Client: My target is an enamine/imine deaminase from Alphaproteobacteria: MSDITRIATGQRMSQAVVHGSTIYLAGQVGTPGTSVTEQTQEILDKVDSLLEQTGSDKTRILSATIWMASMDDFADMNAVWDAWVPEGHAPARATGESALATPKHLVEVIIIAAKA

The starting binder is a nanobody: QVQLVESGGGLVQAGGSLRLSCAASGSISNIAFMGWYRQAPGKQRELVAAIASDGDTNYADSVKGRFTISRDNAKNTVYLQMNSLKPGDTAVYYCNLLDQDDDFLDLYWGQGTQVTVSS

Predicted complex (target, then binder):
Amino acid sequence: MSDITRIATGQRMSQAVVHGSTIYLAGQVGTPGTSVTEQTQEILDKVDSLLEQTGSDKTRILSATIWMASMDDFADMNAVWDAWVPEGHAPARATGESALATPKHLVEVIIIAAKA
Amino acid sequence: QVQLVESGGGLVQAGGSLRLSCAASGSISNIAFMGWYRQAPGKQRELVAAIASDGDTNYADSVKGRFTISRDNAKNTVYLQMNSLKPGDTAVYYCNLLDQDDDFLDLYWGQGTQVTVSS
Repeated sequence: MSDITRIATGQRMSQAVVHGSTIYLAGQVGTPGTSVTEQTQEILDKVDSLLEQTGSDKTRILSATIWMASMDDFADMNAVWDAWVPEGHAPARATGESALATPKHLVEVIIIAAKA
Repeated sequence: QVQLVESGGGLVQAGGSLRLSCAASGSISNIAFMGWYRQAPGKQRELVAAIASDGDTNYADSVKGRFTISRDNAKNTVYLQMNSLKPGDTAVYYCNLLDQDDDFLDLYWGQGTQVTVSS
């Protein structure tokens, strides 16, 4: 079977898991209490670093799941996302509403990507 | 909460060597990655090298065999040994750190250190 590499592994989770040529990132959140725009930008910066440091990049994202604390923020989140996503390389994306870890977390992004 | 301070940059002739250091201080929990990036004028910032908490390393193809990343866990410091430097290595070099605090990951960047490689 393919090797499984676990990165930043704690008792209940890893921040990244690599299996074969596929990278699974833990859900990423921003700084609670900042705006949804700021939280989204912080999340995407972390995604960039995680992917790059595991041998990938944002042009290789396969799936993106976005949980929003409120869909009222959908347009503001999309403004950040649309500026970030590479032309021609948009991932399979799903967005929906869900309670997050705390009331001040407004957005969470869950990424699956292909290794380079 | 976390500060990263790069040092060791400067002017060097082609073929020479430099050693960059990045010291992390502040409210560090559990470092998942430390990495070196670089950005030349008019270009996108690119990964140079990364080192994971377990010692695994990743290098850009353009620096493999010439650059070595290492770390001192007791000092929360990462190093980049740069050998056989070329004018194309001229850039501002940035350190970053991904710190795991409980279930959450935080990203921090240094201010950068200039490396200039003359012909």

How does it sit?

Consultant: Every structure and every effect on binding here is predicted, not measured. Numbering runs sequentially along each chain, with no antibody scheme. The nanobody lies against the target helix carrying K46, S49, L50, E52 and Q53, using its framework as well as its CDR loops. Binder F33, Y37, L47, A50 and N96 surround target Q53, while CDR3 reaches across to target R12, M13 and Q15.

Client: What does L105→D do in the binder's CDR3?

Consultant: L105 packs against target Q15 and L50, with a backbone hydrogen bond to K46. The mutation is predicted to diminish binding greatly. Aspartate keeps that bond and adds a salt bridge to K46, but loses L50. An exposed charge pair probably cannot repay the lost hydrophobic contact, so the starting design remains the parent sequence.

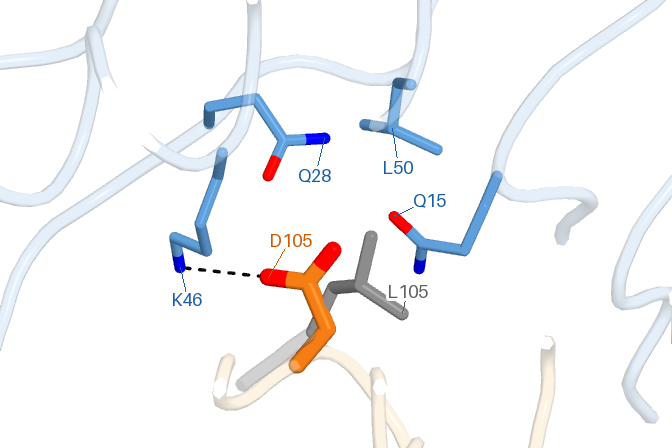
L105→D near target Q15, Q28, K46 and L50, with the old side chain gray, the new one orange and target residues blue. The close-ups each come from a single predicted structure, whose polar contacts are dashed; the discussion ignores those that don't recur across predictions.

Client: And G35→Y, in CDR1?

Consultant: G35 only grazes target Q53. The variant comes out far behind in the prediction, with no reliable bound arrangement. Glycine has no side chain, and a large ring presumably cannot fit so close to the target helix.

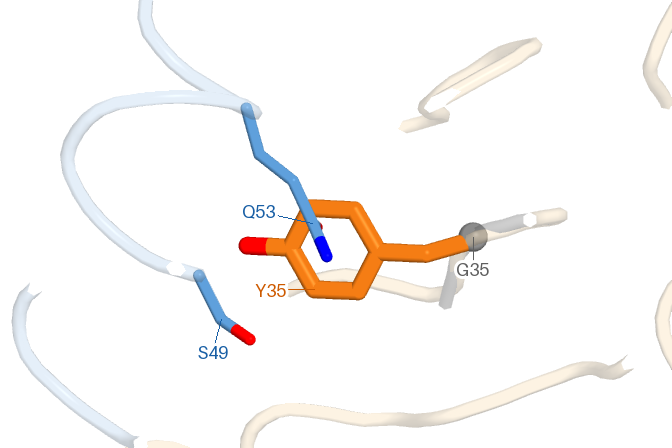
G35→Y laid onto the parent's pose, beside target S49 and Q53.

Client: What about A52→H in the binder's CDR2?

Consultant: A52 makes no consistent contact with the target. This mutation is computed to be favorable. Histidine rests against target I7 and hydrogen bonds to the backbone of Q53, so its longer, polar ring seems to bridge a gap that alanine leaves open. H52 joins the parent sequence.

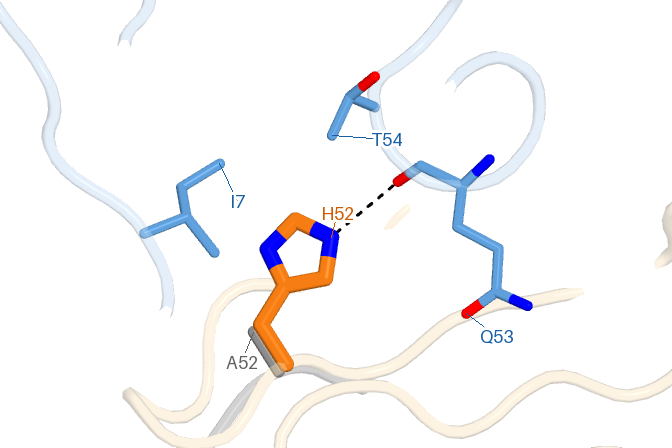
A52→H with target I7, Q53 and T54.

Client: Suppose CDR3 is shortened by a side-chain carbon, with Q100→N?

Consultant: In the current parent, Q100 just brushes target A8 and Q15. The variant is less likely to bind, by the model. Asparagine does hydrogen bond to the A8 backbone, but binder H52 loses target I7 and binder L47 loses Q53, while other contacts form. The shorter side chain may shift the fit, though these mixed changes give no clear cause. Q100 stays.

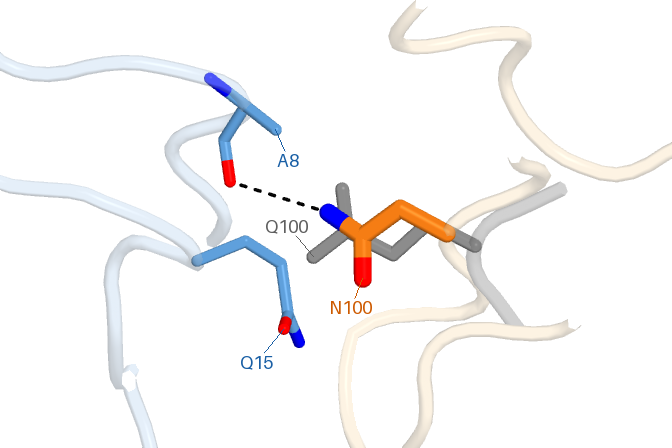
Q100→N near target A8 and Q15.

Client: How does F33→Y fare in CDR1?

Consultant: F33 lies on a hydrophobic patch formed by target I7, A8 and L50. Tyrosine is computed to be strongly unfavorable, and no convincing complex emerges. The only addition is a hydroxyl, which may be crowded or lack a hydrogen-bond partner among those nonpolar groups.

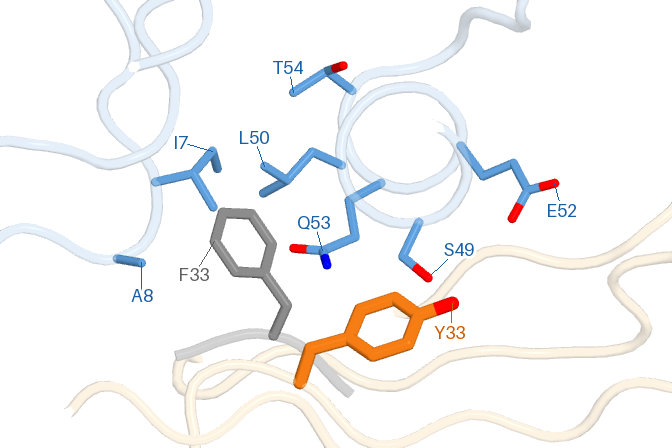
F33→Y among target I7, A8, S49, L50, E52, Q53 and T54.

Client: And D103→Y in CDR3?

Consultant: D103 forms a salt bridge with target R12, packs against M13 and hydrogen bonds through its backbone to Q15. The mutation is predicted to diminish binding sharply, leaving the nanobody without a dependable placement. Tyrosine removes the charge and adds bulk, and this variant alone cannot separate the two.

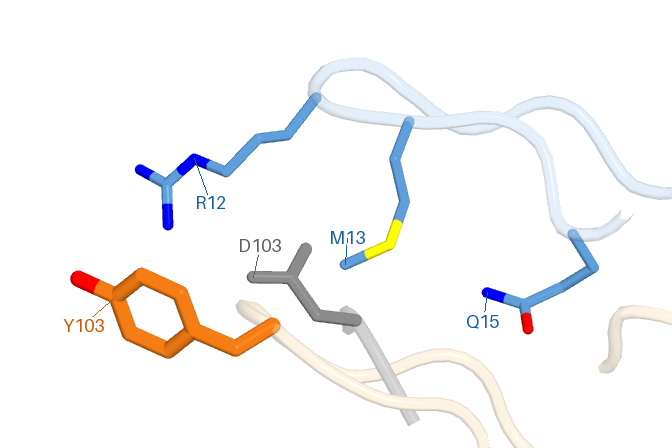
D103→Y with target R12, M13 and Q15.

Client: What happens with N96→H, at the base of CDR3?

Consultant: N96 hydrogen bonds to target S49 and Q53. This variant falls far behind in the prediction. Histidine keeps the bond to S49 but not to Q53, and binder H52 also loses its bond to the Q53 backbone. The ring probably cannot reproduce the geometry of the compact amide.

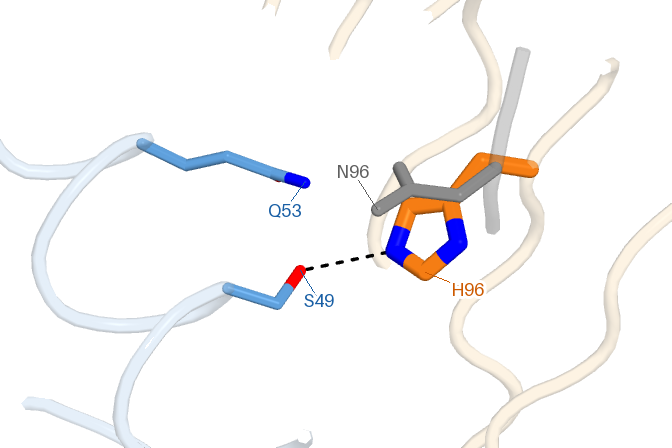
N96→H beside target S49 and Q53.

Client: Back in the CDR3 loop, what about D103→Q?

Consultant: The parent still has its aspartate, engaging target R12, M13 and Q15. With glutamine it is much less likely to bind, by the model, and again no trustworthy pose appears. Glutamine is polar and smaller than tyrosine, so the lost negative charge looks like the shared problem, though extra length may matter too.

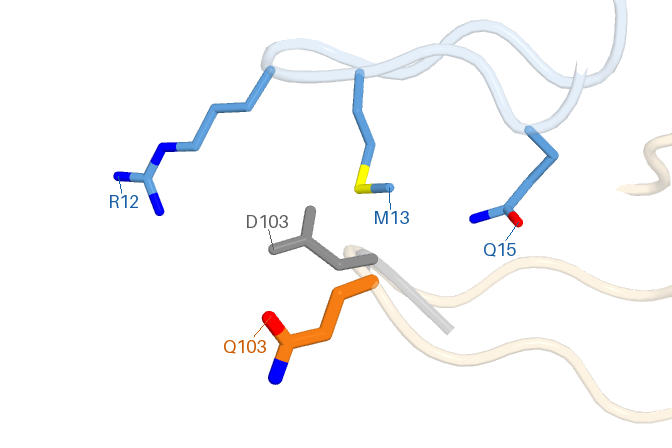
D103→Q with target R12, M13 and Q15.

Client: And N58→L in CDR2?

Consultant: N58 now only skims target E52, Q53, T54 and G55, at the end of the helix. Leucine is predicted to boost binding. It touches the same residues just as lightly, so the contacts do not explain the gain. Possibly a nonpolar side chain is easier to shield from water than an amide with no firm partner. The parent sequence now carries H52 and L58.

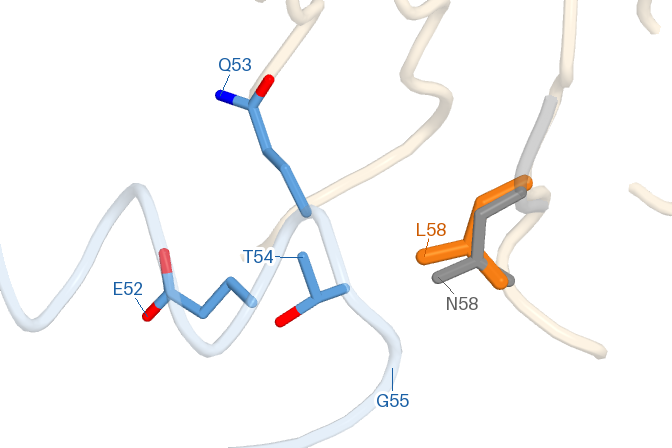
N58→L near target E52, Q53, T54 and G55.

Client: What does N96→D do on that parent?

Consultant: The binder's asparagine still bonds to target S49 and Q53. The mutation is computed to be unfavorable, though less severely than histidine was. Aspartate has nearly the same shape and keeps both bonds, so the cost may lie in burying a charge between neutral partners. Together, the two variants suggest that this site prefers a small, neutral amide.

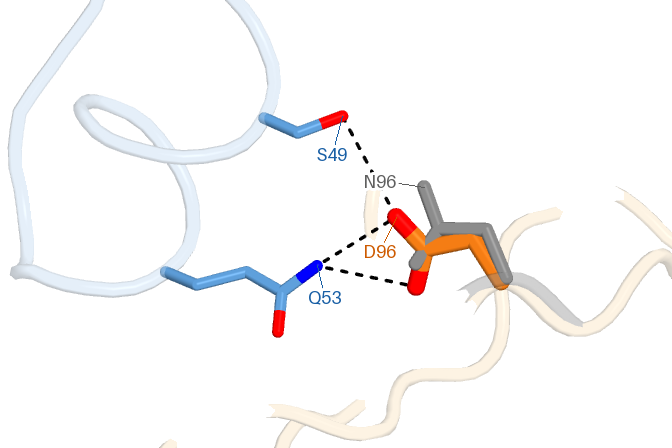
N96→D beside target S49 and Q53.

Client: How does F33→Y behave now that L58 is present?

Consultant: Here F33 contacts target I7, A8, L50 and Q53. The variant comes out far behind in the prediction once more. This time there is a pose: tyrosine keeps I7 and Q53 but loses A8 and L50, while binder Y37 and L47 lose contacts with Q53. That fits the idea that the hydroxyl displaces the ring from its hydrophobic seat.

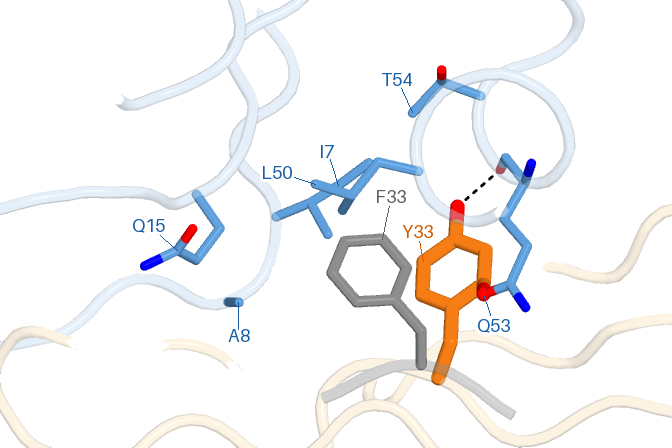
F33→Y among target I7, A8, Q15, L50, Q53 and T54.

Client: And D103→L?

Consultant: D103 packs against target R12 and M13, retaining its salt bridge to R12 and backbone bond to Q15. Leucine is computed to be highly unfavorable, with no credible docking. It is branched like aspartate and close in size, but uncharged. With aromatic, polar and aliphatic replacements all faring this way, the charge pairing with R12 is the likeliest requirement.

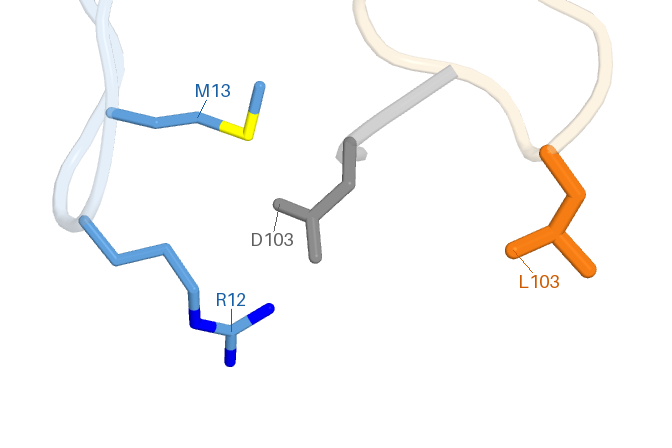
D103→L laid onto the parent's pose, with target R12 and M13.

Client: What about M34→H in CDR1?

Consultant: M34 has only a glancing contact with target Q53. The mutation is predicted to diminish binding substantially. Histidine makes no lasting target contact, and elsewhere binder F33 loses A8 and binder H52 loses I7. This position usually faces a nanobody's core, so a rigid ring may disturb CDR1 and its neighbors indirectly.

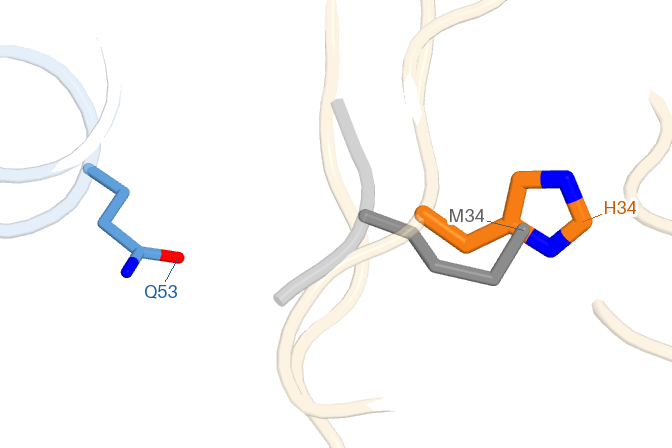
M34→H near target Q53.

Client: And L105→F in CDR3?

Consultant: L105 still sits against target Q15 and L50, its backbone bonded to K46. The variant is far less likely to bind, by the model. Phenylalanine keeps Q15 and the backbone bond but trades L50 for M13, and binder N96 loses its bond to Q53. Aspartate also cost those L50 and Q53 contacts, which suggests that leucine's shape matters as well as its hydrophobicity.

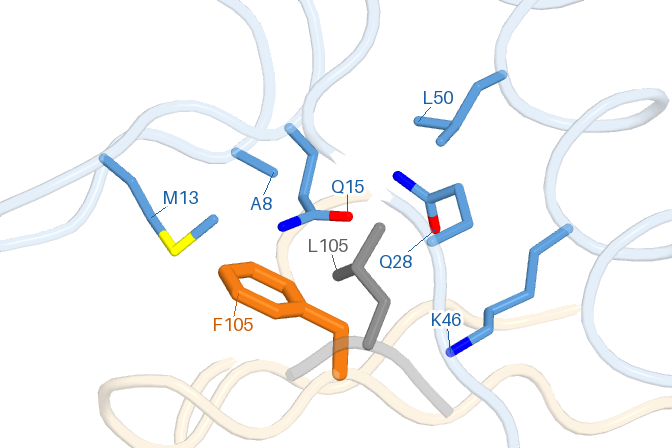
L105→F among target A8, M13, Q15, Q28, K46 and L50.

Client: What does M34→S do?

Consultant: The methionine, again, hardly reaches target Q53. This variant comes out ahead in the prediction. S34 hydrogen bonds to Q53 through its backbone, so the side chain's role is probably indirect: a small residue may let CDR1 settle against the helix in a way that methionine and histidine do not. S34 joins H52 and L58 in the parent sequence.

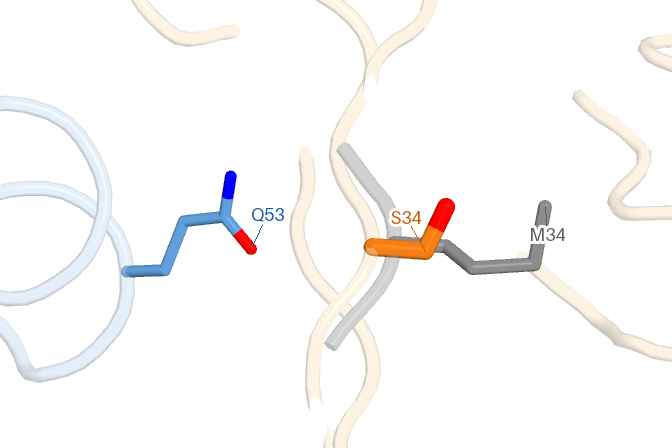
M34→S near target Q53.

Client: And next door, G35→N?

Consultant: G35 still makes only faint contact with target Q53. The mutation is computed to be strongly unfavorable. Asparagine presses against Q53, but binder S34 loses its backbone bond there, and binder F33 loses target A8 and Q15. As with tyrosine, a side chain seems to take up room needed for a close approach, so glycine stays.

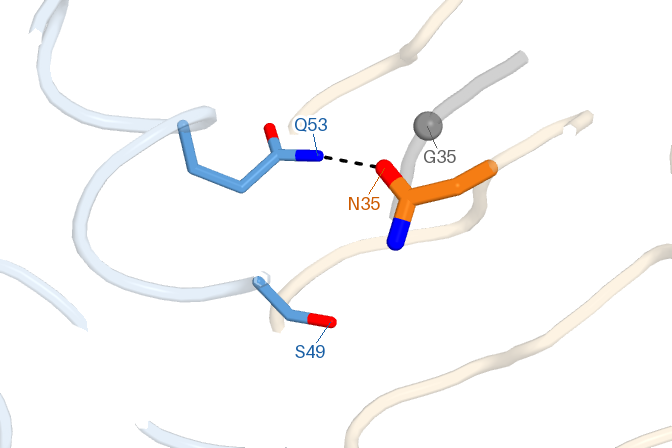
G35→N beside target S49 and Q53.

Client: Which design is best overall?

Consultant: The one with M34→S + A52→H + N58→L, which comes out far ahead of the start in the prediction and has a confidently modelled interface. Its sequence is: QVQLVESGGGLVQAGGSLRLSCAASGSISNIAFSGWYRQAPGKQRELVAAIHSDGDTLYADSVKGRFTISRDNAKNTVYLQMNSLKPGDTAVYYCNLLDQDDDFLDLYWGQGTQVTVSS

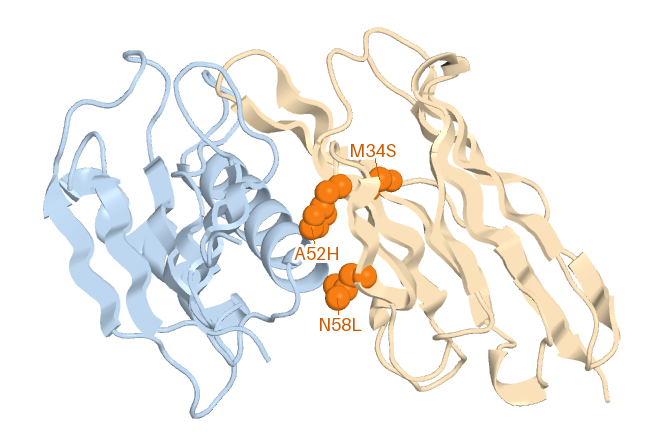
The whole final complex, with the target pale blue, the binder pale orange and side chains that differ from the start as orange spheres.

Client: So what does this target want from a binder?

Consultant: The predictions favor a close fit around target Q53. It hydrogen bonds with binder Y37, N96 and the S34 backbone, while its own backbone bonds to H52. Binder L47, A50 and, in the final model, L58 pack against it. That arrangement does best with a small residue at binder position 34, glycine at 35, histidine at 52, leucine at 58 and a neutral amide at 96.

They also favor well-fitted hydrophobic side chains, with binder F33 on target I7, A8 and L50, and binder L105 on L50 and Q15. Opposite target R12, they favor the negative charge of D103, with binder D102 forming a neighboring salt bridge.

The changes to avoid are a hydroxyl on the binder's F33 ring, added bulk at 35, histidine at 34, a ring or charge at 96 or 105, a neutral residue at 103 and shortening Q100. The predicted gains all come from positions that had little contact with the target, while every tested replacement of a firmly engaged residue comes out behind.